The binder lies across a patch of short strands and loops on a CBS domain containing protein from Halobacteria. This surface mixes aspartates with small hydrophobic side chains, threonines, prolines and exposed backbone.

Target sequence: MIEMTVNSLGVQAPPTVSPDQAAAEAAQHLRRPAVPALVVCLDDVVTGIVTESDIVAMVAETAEQPTVGEIMSTPVTTIEPTATLKAATETMQAAGVRHLPVVSDGSYCGLLSADSLSPYLSRGKLEIEWHGESLRLEPPGGQGPQTNG

Starting design, an 81-residue minibinder: SAREEARELAKEIARLVNRRAEREDPDSSRMVIRFAIAVYRKGRPSREERRQLRRIVRGLRRPGASPAELLAEAERALRAQ

The predicted pose of the binder on its target:
Amino acid sequence: MIEMTVNSLGVQAPPTVSPDQAAAEAAQHLRRPAVPALVVCLDDVVTGIVTESDIVAMVAETAEQPTVGEIMSTPVTTIEPTATLKAATETMQAAGVRHLPVVSDGSYCGLLSADSLSPYLSRGKLEIEWHGESLRLEPPGGQGPQTNG
Amino acid sequence: SAREEARELAKEIARLVNRRAEREDPDSSRMVIRFAIAVYRKGRPSREERRQLRRIVRGLRRPGASPAELLAEAERALRAQ
């Protein structure tokens, strides 16, 4: 009971796009702050994901009106709704991604963002993200700051 | 229909490839997914194209399958048509 799972977060399911759509048309969704990435599906099956960096790369490399399928990141790491928040964090870290489509029995049902996980992560994980090389020396809130002398 | 079968096979290929670890050959996995999507998108998938998608699905279900090898075999078979 003390372990939270992905489905306990009330994960939102933003609209999906298909690999057949024009990428520029699909990118309009990313203008909305509530849509941090585009999950690409054939029906309920995730085939890829499109982020703002994928759109930037598309513009920089320019093909004539590419489809979503041509620019999407694929294959996609997914997570089950029954997975713990710790497992989801480890999955994001291992895959180097900030978003995981949530898939139940092979069907898309939501999008998990690293930002949604932050409030529930252990201080150690926060210290890693917060701990750029400049903050290695002292964690916040330590015992008695002046124990020498 | 032939197109609907190819589309269902593309969905299964996506499921199988997405389960594999990201550290495997992601470029080959991407090309397999793109191949499968292209087969169903470009009109009427031939009987041979659908047969090759079915072979890729069976191959991806095997442990240690190579997406690159599966795709190369499919492309060779289709060129022989």
């Amino acid at each position: 009971m003390i372990e939270m799972t992905v489905n306990s977060l009330g994960v939102q399911a933003p609209p999906t796009v298909s690999p057949d759509q024009a990428a520029a048309e699909a990118a309009q969704h990313l203008r909305r702050p509530a849509v941090p990435a585009l999950v690409v599906c054939l029906d309920d099956v995730v085939t890829g994901i499109v982020t703002e960096s994928d759109i930037v790369a598309m513009v920089a490399e320019t093909a004539e009106q590419p489809t979503v399928g041509e620019i999407m990141s694929t294959p996609v790491t997914t997570i089950e709704p029954t997975a713990t928040l710790k497992a989801a964090t480890e999955t994001m870290q291992a895959a180097g991604v900030r978003h995981l489509p949530v898939v139940s029995d092979g069907s898309y049902c939501g999008l998990l963002s690293a930002d949604s996980l932050s409030p529930y992560l252990s201080r150690g994980k926060l210290e890693i993200e917060w701990h750029g090389e400049s903050l290695r020396l002292e964690p916040p809130g330590g015992q008695g700051p002046q124990t020498n002398g | 229909s032939a197109r609907e079968e190819a589309r269902e096979l593309a969905k299964e290929i996506a499921r199988l490839v997405n389960r594999r670890a990201e550290r495997e050959d992601p470029d080959s996995s991407r090309m397999v997914i793109r191949f499968a999507i292209a087969v169903y998108r470009k009109g009427r998938p031939s009987r041979e194209e659908r047969r090759q998608l079915r072979r890729i699905v069976r191959g991806l279900r095997r442990p240690g399958a190579s997406p690159a090898e599966l795709l190369a075999e499919a492309e060779r078979a289709l060129r022989a048509q």

All structures and outcomes here are computed, so each verdict reflects a predicted interface and no laboratory measurement.

The binder uses two helices. The first runs past target Leu42 to Thr47 and reaches Pro75 and Val76, while the second crosses target Thr74 and Pro75 toward Pro19 and Asp20. Each round mutates the current lead, initially the starting design, and is compared with it. Mutations always refer to the binder.

The first round makes Ala14Thr, which comes out behind in the prediction. Ala14, on the first helix, rests against target Thr47, and threonine adds contact with Val45. The extra reach does not pay, perhaps because it brings a hydroxyl into a largely nonpolar spot.

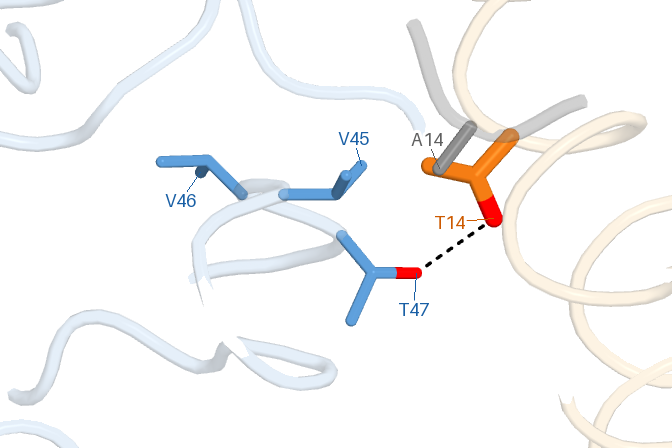
Ala14Thr beside target Val45, Val46 and Thr47, with the old side chain gray, the new one orange and target residues blue. Throughout, dashed lines are the polar contacts of just the one model drawn; the description keeps to bonds found in a majority of the models.

Lys11Tyr with Arg15Leu falls far behind. In the lead, Lys11 lies along target Leu42, Asp43 and Val45 and forms a salt bridge with Asp43, while Arg15 leans on Val45. The variant cannot be placed reliably on the target. Removing positive charge beside an acidic loop is a plausible cause, but the two mutations cannot be separated.

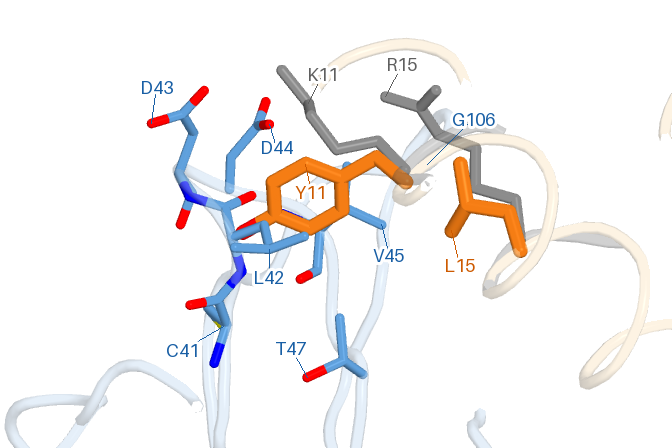
Lys11Tyr and Arg15Leu, overlaid on the lead's pose, near target Leu42, Asp43, Asp44 and Val45.

Next is Ala10Lys, and the prediction puts it far behind. Ala10, on the first helix, only grazes target Leu42, and with lysine there the model finds no convincing complex. There may be too little room for a long charged side chain.

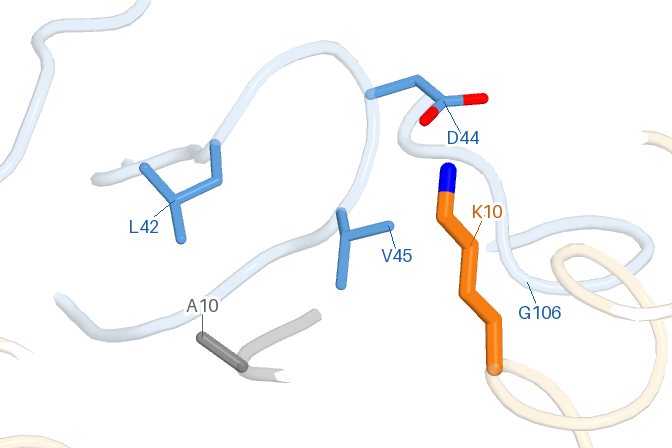
Ala10Lys, overlaid on the lead's pose, near target Leu42, Asp44 and Val45.

Pairing Lys11Tyr with Arg30Tyr leaves the design far behind, with its placement uncertain. Tyrosine cannot reproduce the salt bridge from Lys11 to target Asp43, and the second helix also gives up the arginine that rests on target Thr74. Either change could be responsible.

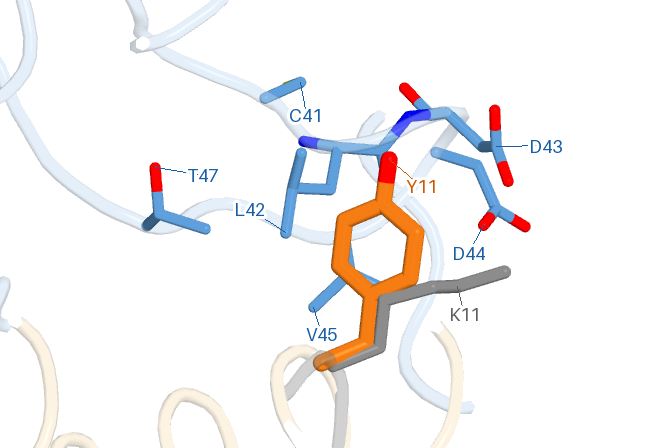
Lys11Tyr, overlaid on the lead's pose, near target Leu42, Asp43 and Val45.

Lys11Asn with Arg30Phe comes out far behind in the prediction. Asparagine is polar but too short and uncharged to stand in for lysine at target Asp43, and phenylalanine puts a rigid ring where a flexible arginine meets target Thr74. No dependable pose emerges, and neither mutation can be singled out.

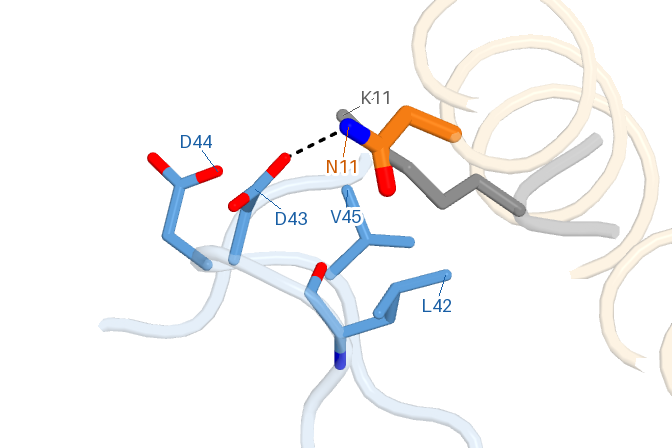
Lys11Asn beside target Leu42, Asp43, Asp44 and Val45.

With Ala14Glu, the design drops far behind. The small contact with target Thr47 gives way to a complex the model cannot settle. A carboxylate is probably costly to bury here, which fits the milder setback with threonine.

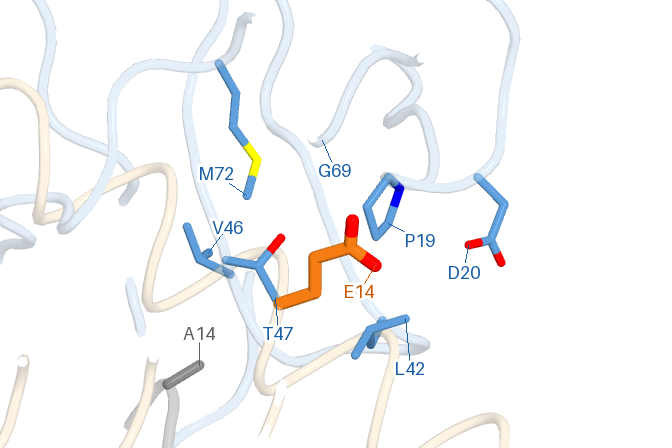
Ala14Glu, overlaid on the lead's pose, near target Leu42, Val46 and Thr47.

Lys11Asp on its own lands far behind, without a reliable pose. It sets a negative charge where lysine pairs with target Asp43, and shortens the chain that lies against Leu42 and Val45. Position 11 evidently matters in itself, probably through both charge and length, which tyrosine and asparagine also fail to supply together.

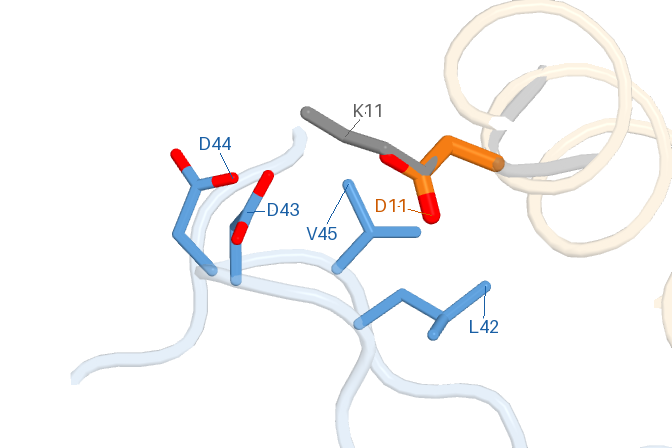
Lys11Asp, overlaid on the lead's pose, near target Leu42, Asp43, Asp44 and Val45.

Glu22Gln comes out ahead in the prediction and becomes the current lead. Neither side chain, late in the first helix, touches the target consistently in this comparison, so contacts do not explain the gain. Shedding a negative charge may help against an acidic partner.

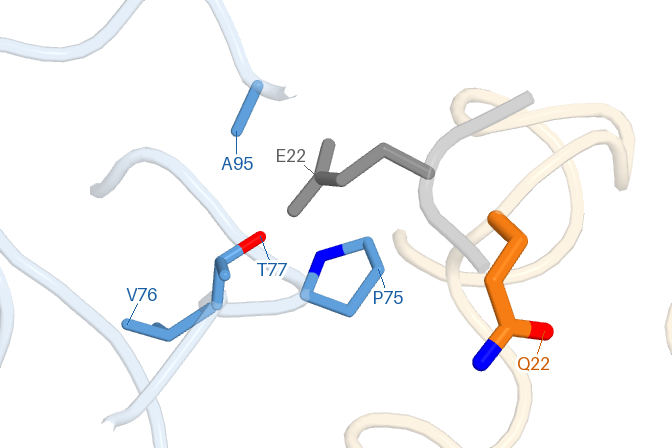
Glu22Gln near target Pro75, Val76 and Thr77.

The prediction places Val17Ile behind the new lead. Both side chains sit against target Pro75, but binder Asn18 stops packing on target Val76. The added methylene may hold this stretch of the first helix slightly off the surface.

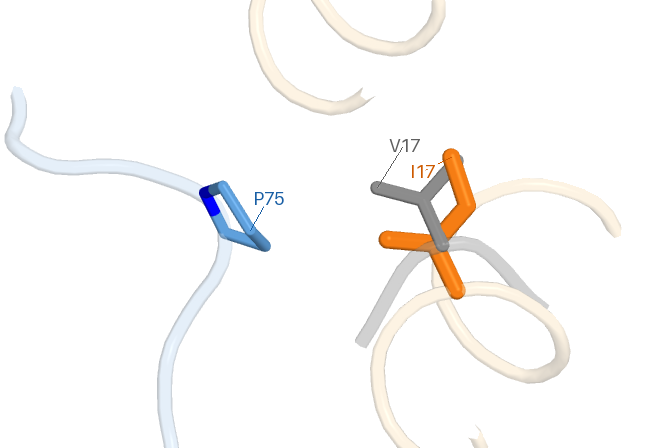
Val17Ile beside target Pro75.

Arg7Phe together with Asn18Phe ends up far behind, and the binder's position becomes uncertain. In the lead, Arg7 touches target Leu42 and forms a salt bridge with Asp43, while Asn18 hydrogen-bonds to the backbone of target Val46 and Val76. Phenylalanine can make neither kind of polar interaction, though which loss matters more is unresolved.

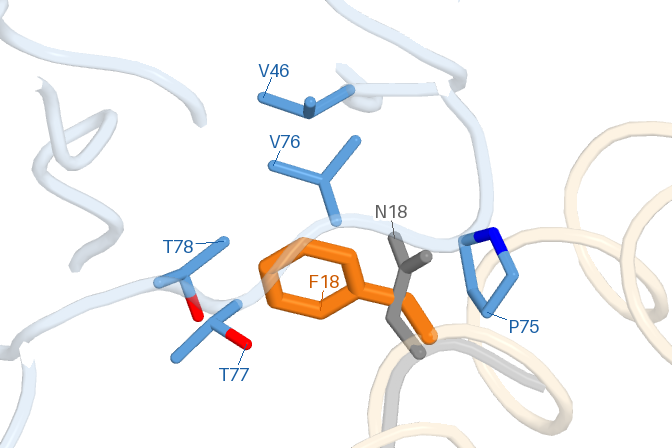
Asn18Phe, overlaid on the lead's pose, near target Val46, Pro75 and Val76.

Ala14Ile with Ser28Pro moves ahead in the prediction, and both mutations are carried forward. Isoleucine spans target Val45 and Thr47, as threonine does, but is wholly nonpolar. Position 28, early in the second helix, stays clear of the target, although proline could stiffen that turn. Neither can take the credit alone.

The surrounding contacts shift too. Binder Arg15 now reaches target Gly106, and binder Tyr40 hydrogen-bonds to target Asp43. That aspartate loses both its salt bridge to binder Arg7 and its unfavorable closeness to binder Glu8, and binder Lys11 leaves target Leu42.

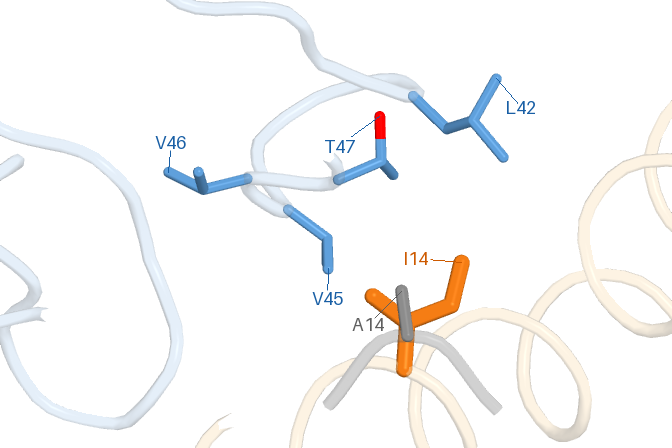
Ala14Ile beside target Leu42, Val45, Val46 and Thr47.

Val17Ala comes out ahead and takes over as the current lead. Alanine only brushes target Pro75, but binder Pro26 and Arg30 now close on that ring as binder Ser29 leaves it, and binder Ile37 gains target Thr47. Taken with the isoleucine result, this suggests that less bulk at position 17 lets the second helix seat better.

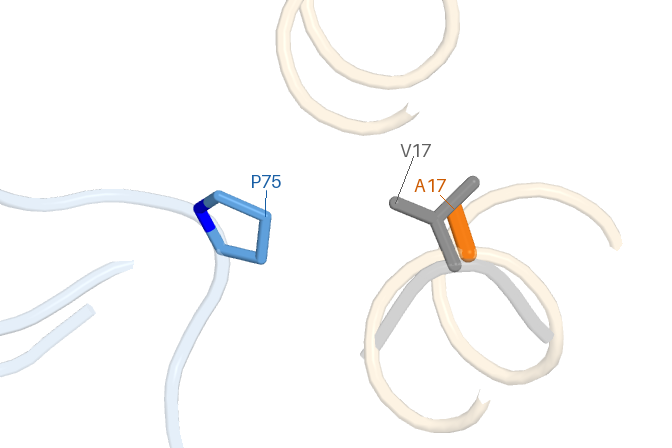
Val17Ala beside target Pro75.

Asp27Glu falls behind in the prediction. Neither residue, near the start of the second helix, makes a steady target contact, so the effect looks indirect. Binder Ile37 loses target Pro19 and Thr47, and binder Tyr40 loses its hydrogen bond to target Asp43. Binder Arg7 returns to target Leu42 and Asp43, with binder Glu8 again close to the like charge. The helices may be tilting back toward their earlier arrangement.

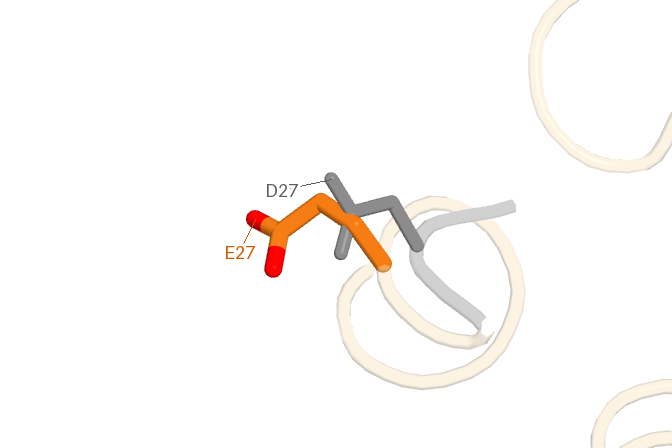
Asp27Glu, with no target residue close enough to be drawn.

For Ala21Gly, the prediction is far behind the lead. The alanine methyl sits on target Pro75, which glycine hardly reaches. Binder Asn18 picks up contact with that proline, but binder Arg30 loses it, and binder Arg15 lets go of target Gly106, backbone hydrogen bond included. Glycine probably both leaves a gap and loosens the first helix.

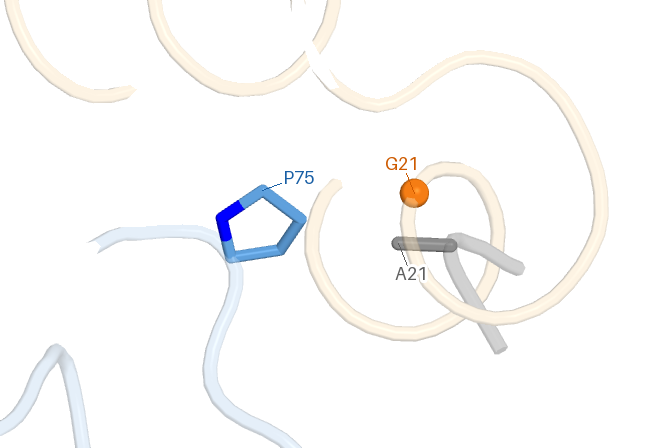
Ala21Gly beside target Pro75.

Asn18His combined with Pro63Gly comes out behind. Histidine touches target Thr47, Pro75 and Val76 and keeps the backbone hydrogen bond to Val76, but loses the one to Val46. Binder Gln22 also slips off target Thr77, which it touches in the current lead. The small amide seems better suited to bridging the two backbone segments, although Pro63Gly, in a loop off the interface, could contribute by adding flexibility.

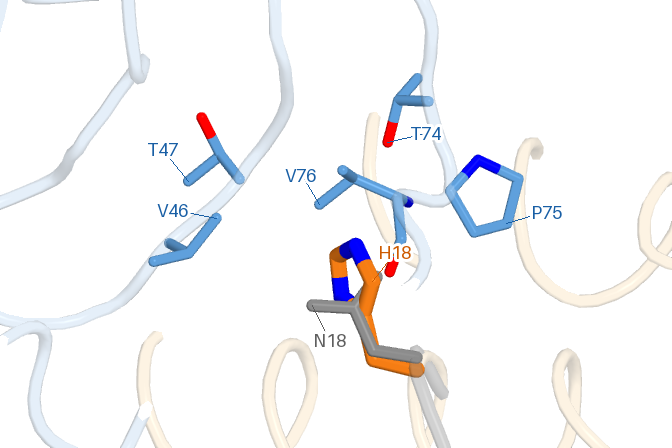
Asn18His among target Val46, Thr47, Pro75 and Val76.

Arg34Glu finishes far behind in the prediction. In the lead, Arg34 reaches from the second helix to hydrogen-bond with the backbone of target Gly69, and the glutamate variant has no trustworthy placement. Glutamate cannot donate that bond, and its charge may be repelled by nearby target Glu70.

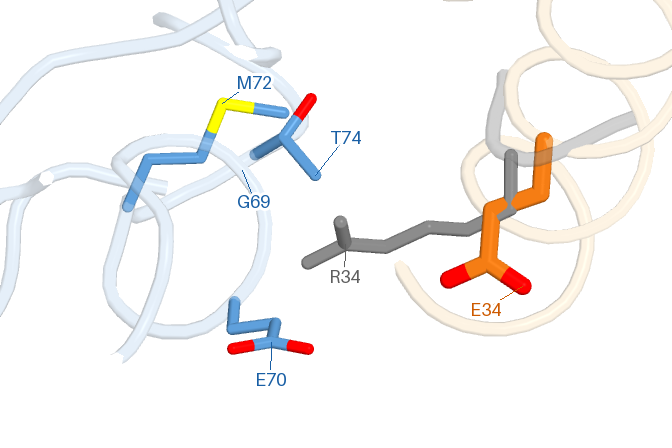
Arg34Glu, overlaid on the lead's pose, near target Gly69, Glu70, Met72 and Thr74.

The best design overall carries Ala14Ile, Val17Ala, Glu22Gln and Ser28Pro. It comes out far ahead of the start in the prediction, with a confidently modelled interface.

Its sequence: SAREEARELAKEIIRLANRRAQREDPDPSRMVIRFAIAVYRKGRPSREERRQLRRIVRGLRRPGASPAELLAEAERALRAQ

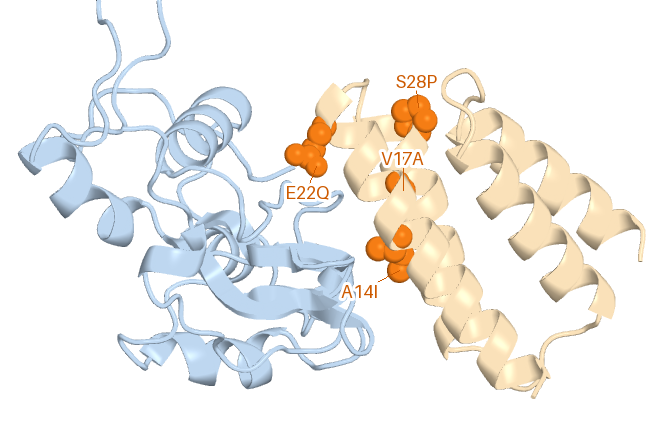
The whole final complex, with the target pale blue, the binder pale orange and side chains that differ from the start as orange spheres.

For this target, the predictions favor long, positively charged side chains facing the aspartates: binder Lys11 at target Asp43, Arg15 at Asp44 and Arg41 at Asp20, though only Lys11 is tested alone. They also favor donors to exposed backbone, with binder Asn18 bridging target Val46 and Val76 and binder Arg34 reaching target Gly69.

Between these, the preferred packing is snug and nonpolar. Binder Ile14 covers target Val45 and Thr47, and the untested Ile37 and Tyr40 cover target Pro19 and Leu42. Target Pro75 is enclosed by binder Ala21, Pro26, Arg30 and Ile33, with alanine leaving room at position 17 and neutral Gln22 alongside on target Thr77.

On the binder, the predictions argue against acids at positions 11, 14 and 34, a hydroxyl at 14, lysine at 10, extra bulk at 17, glycine at 21 and lengthening Asp27. Replacing the interface lysine, arginines or asparagine with aromatic rings also fares poorly, though only paired mutations support that warning.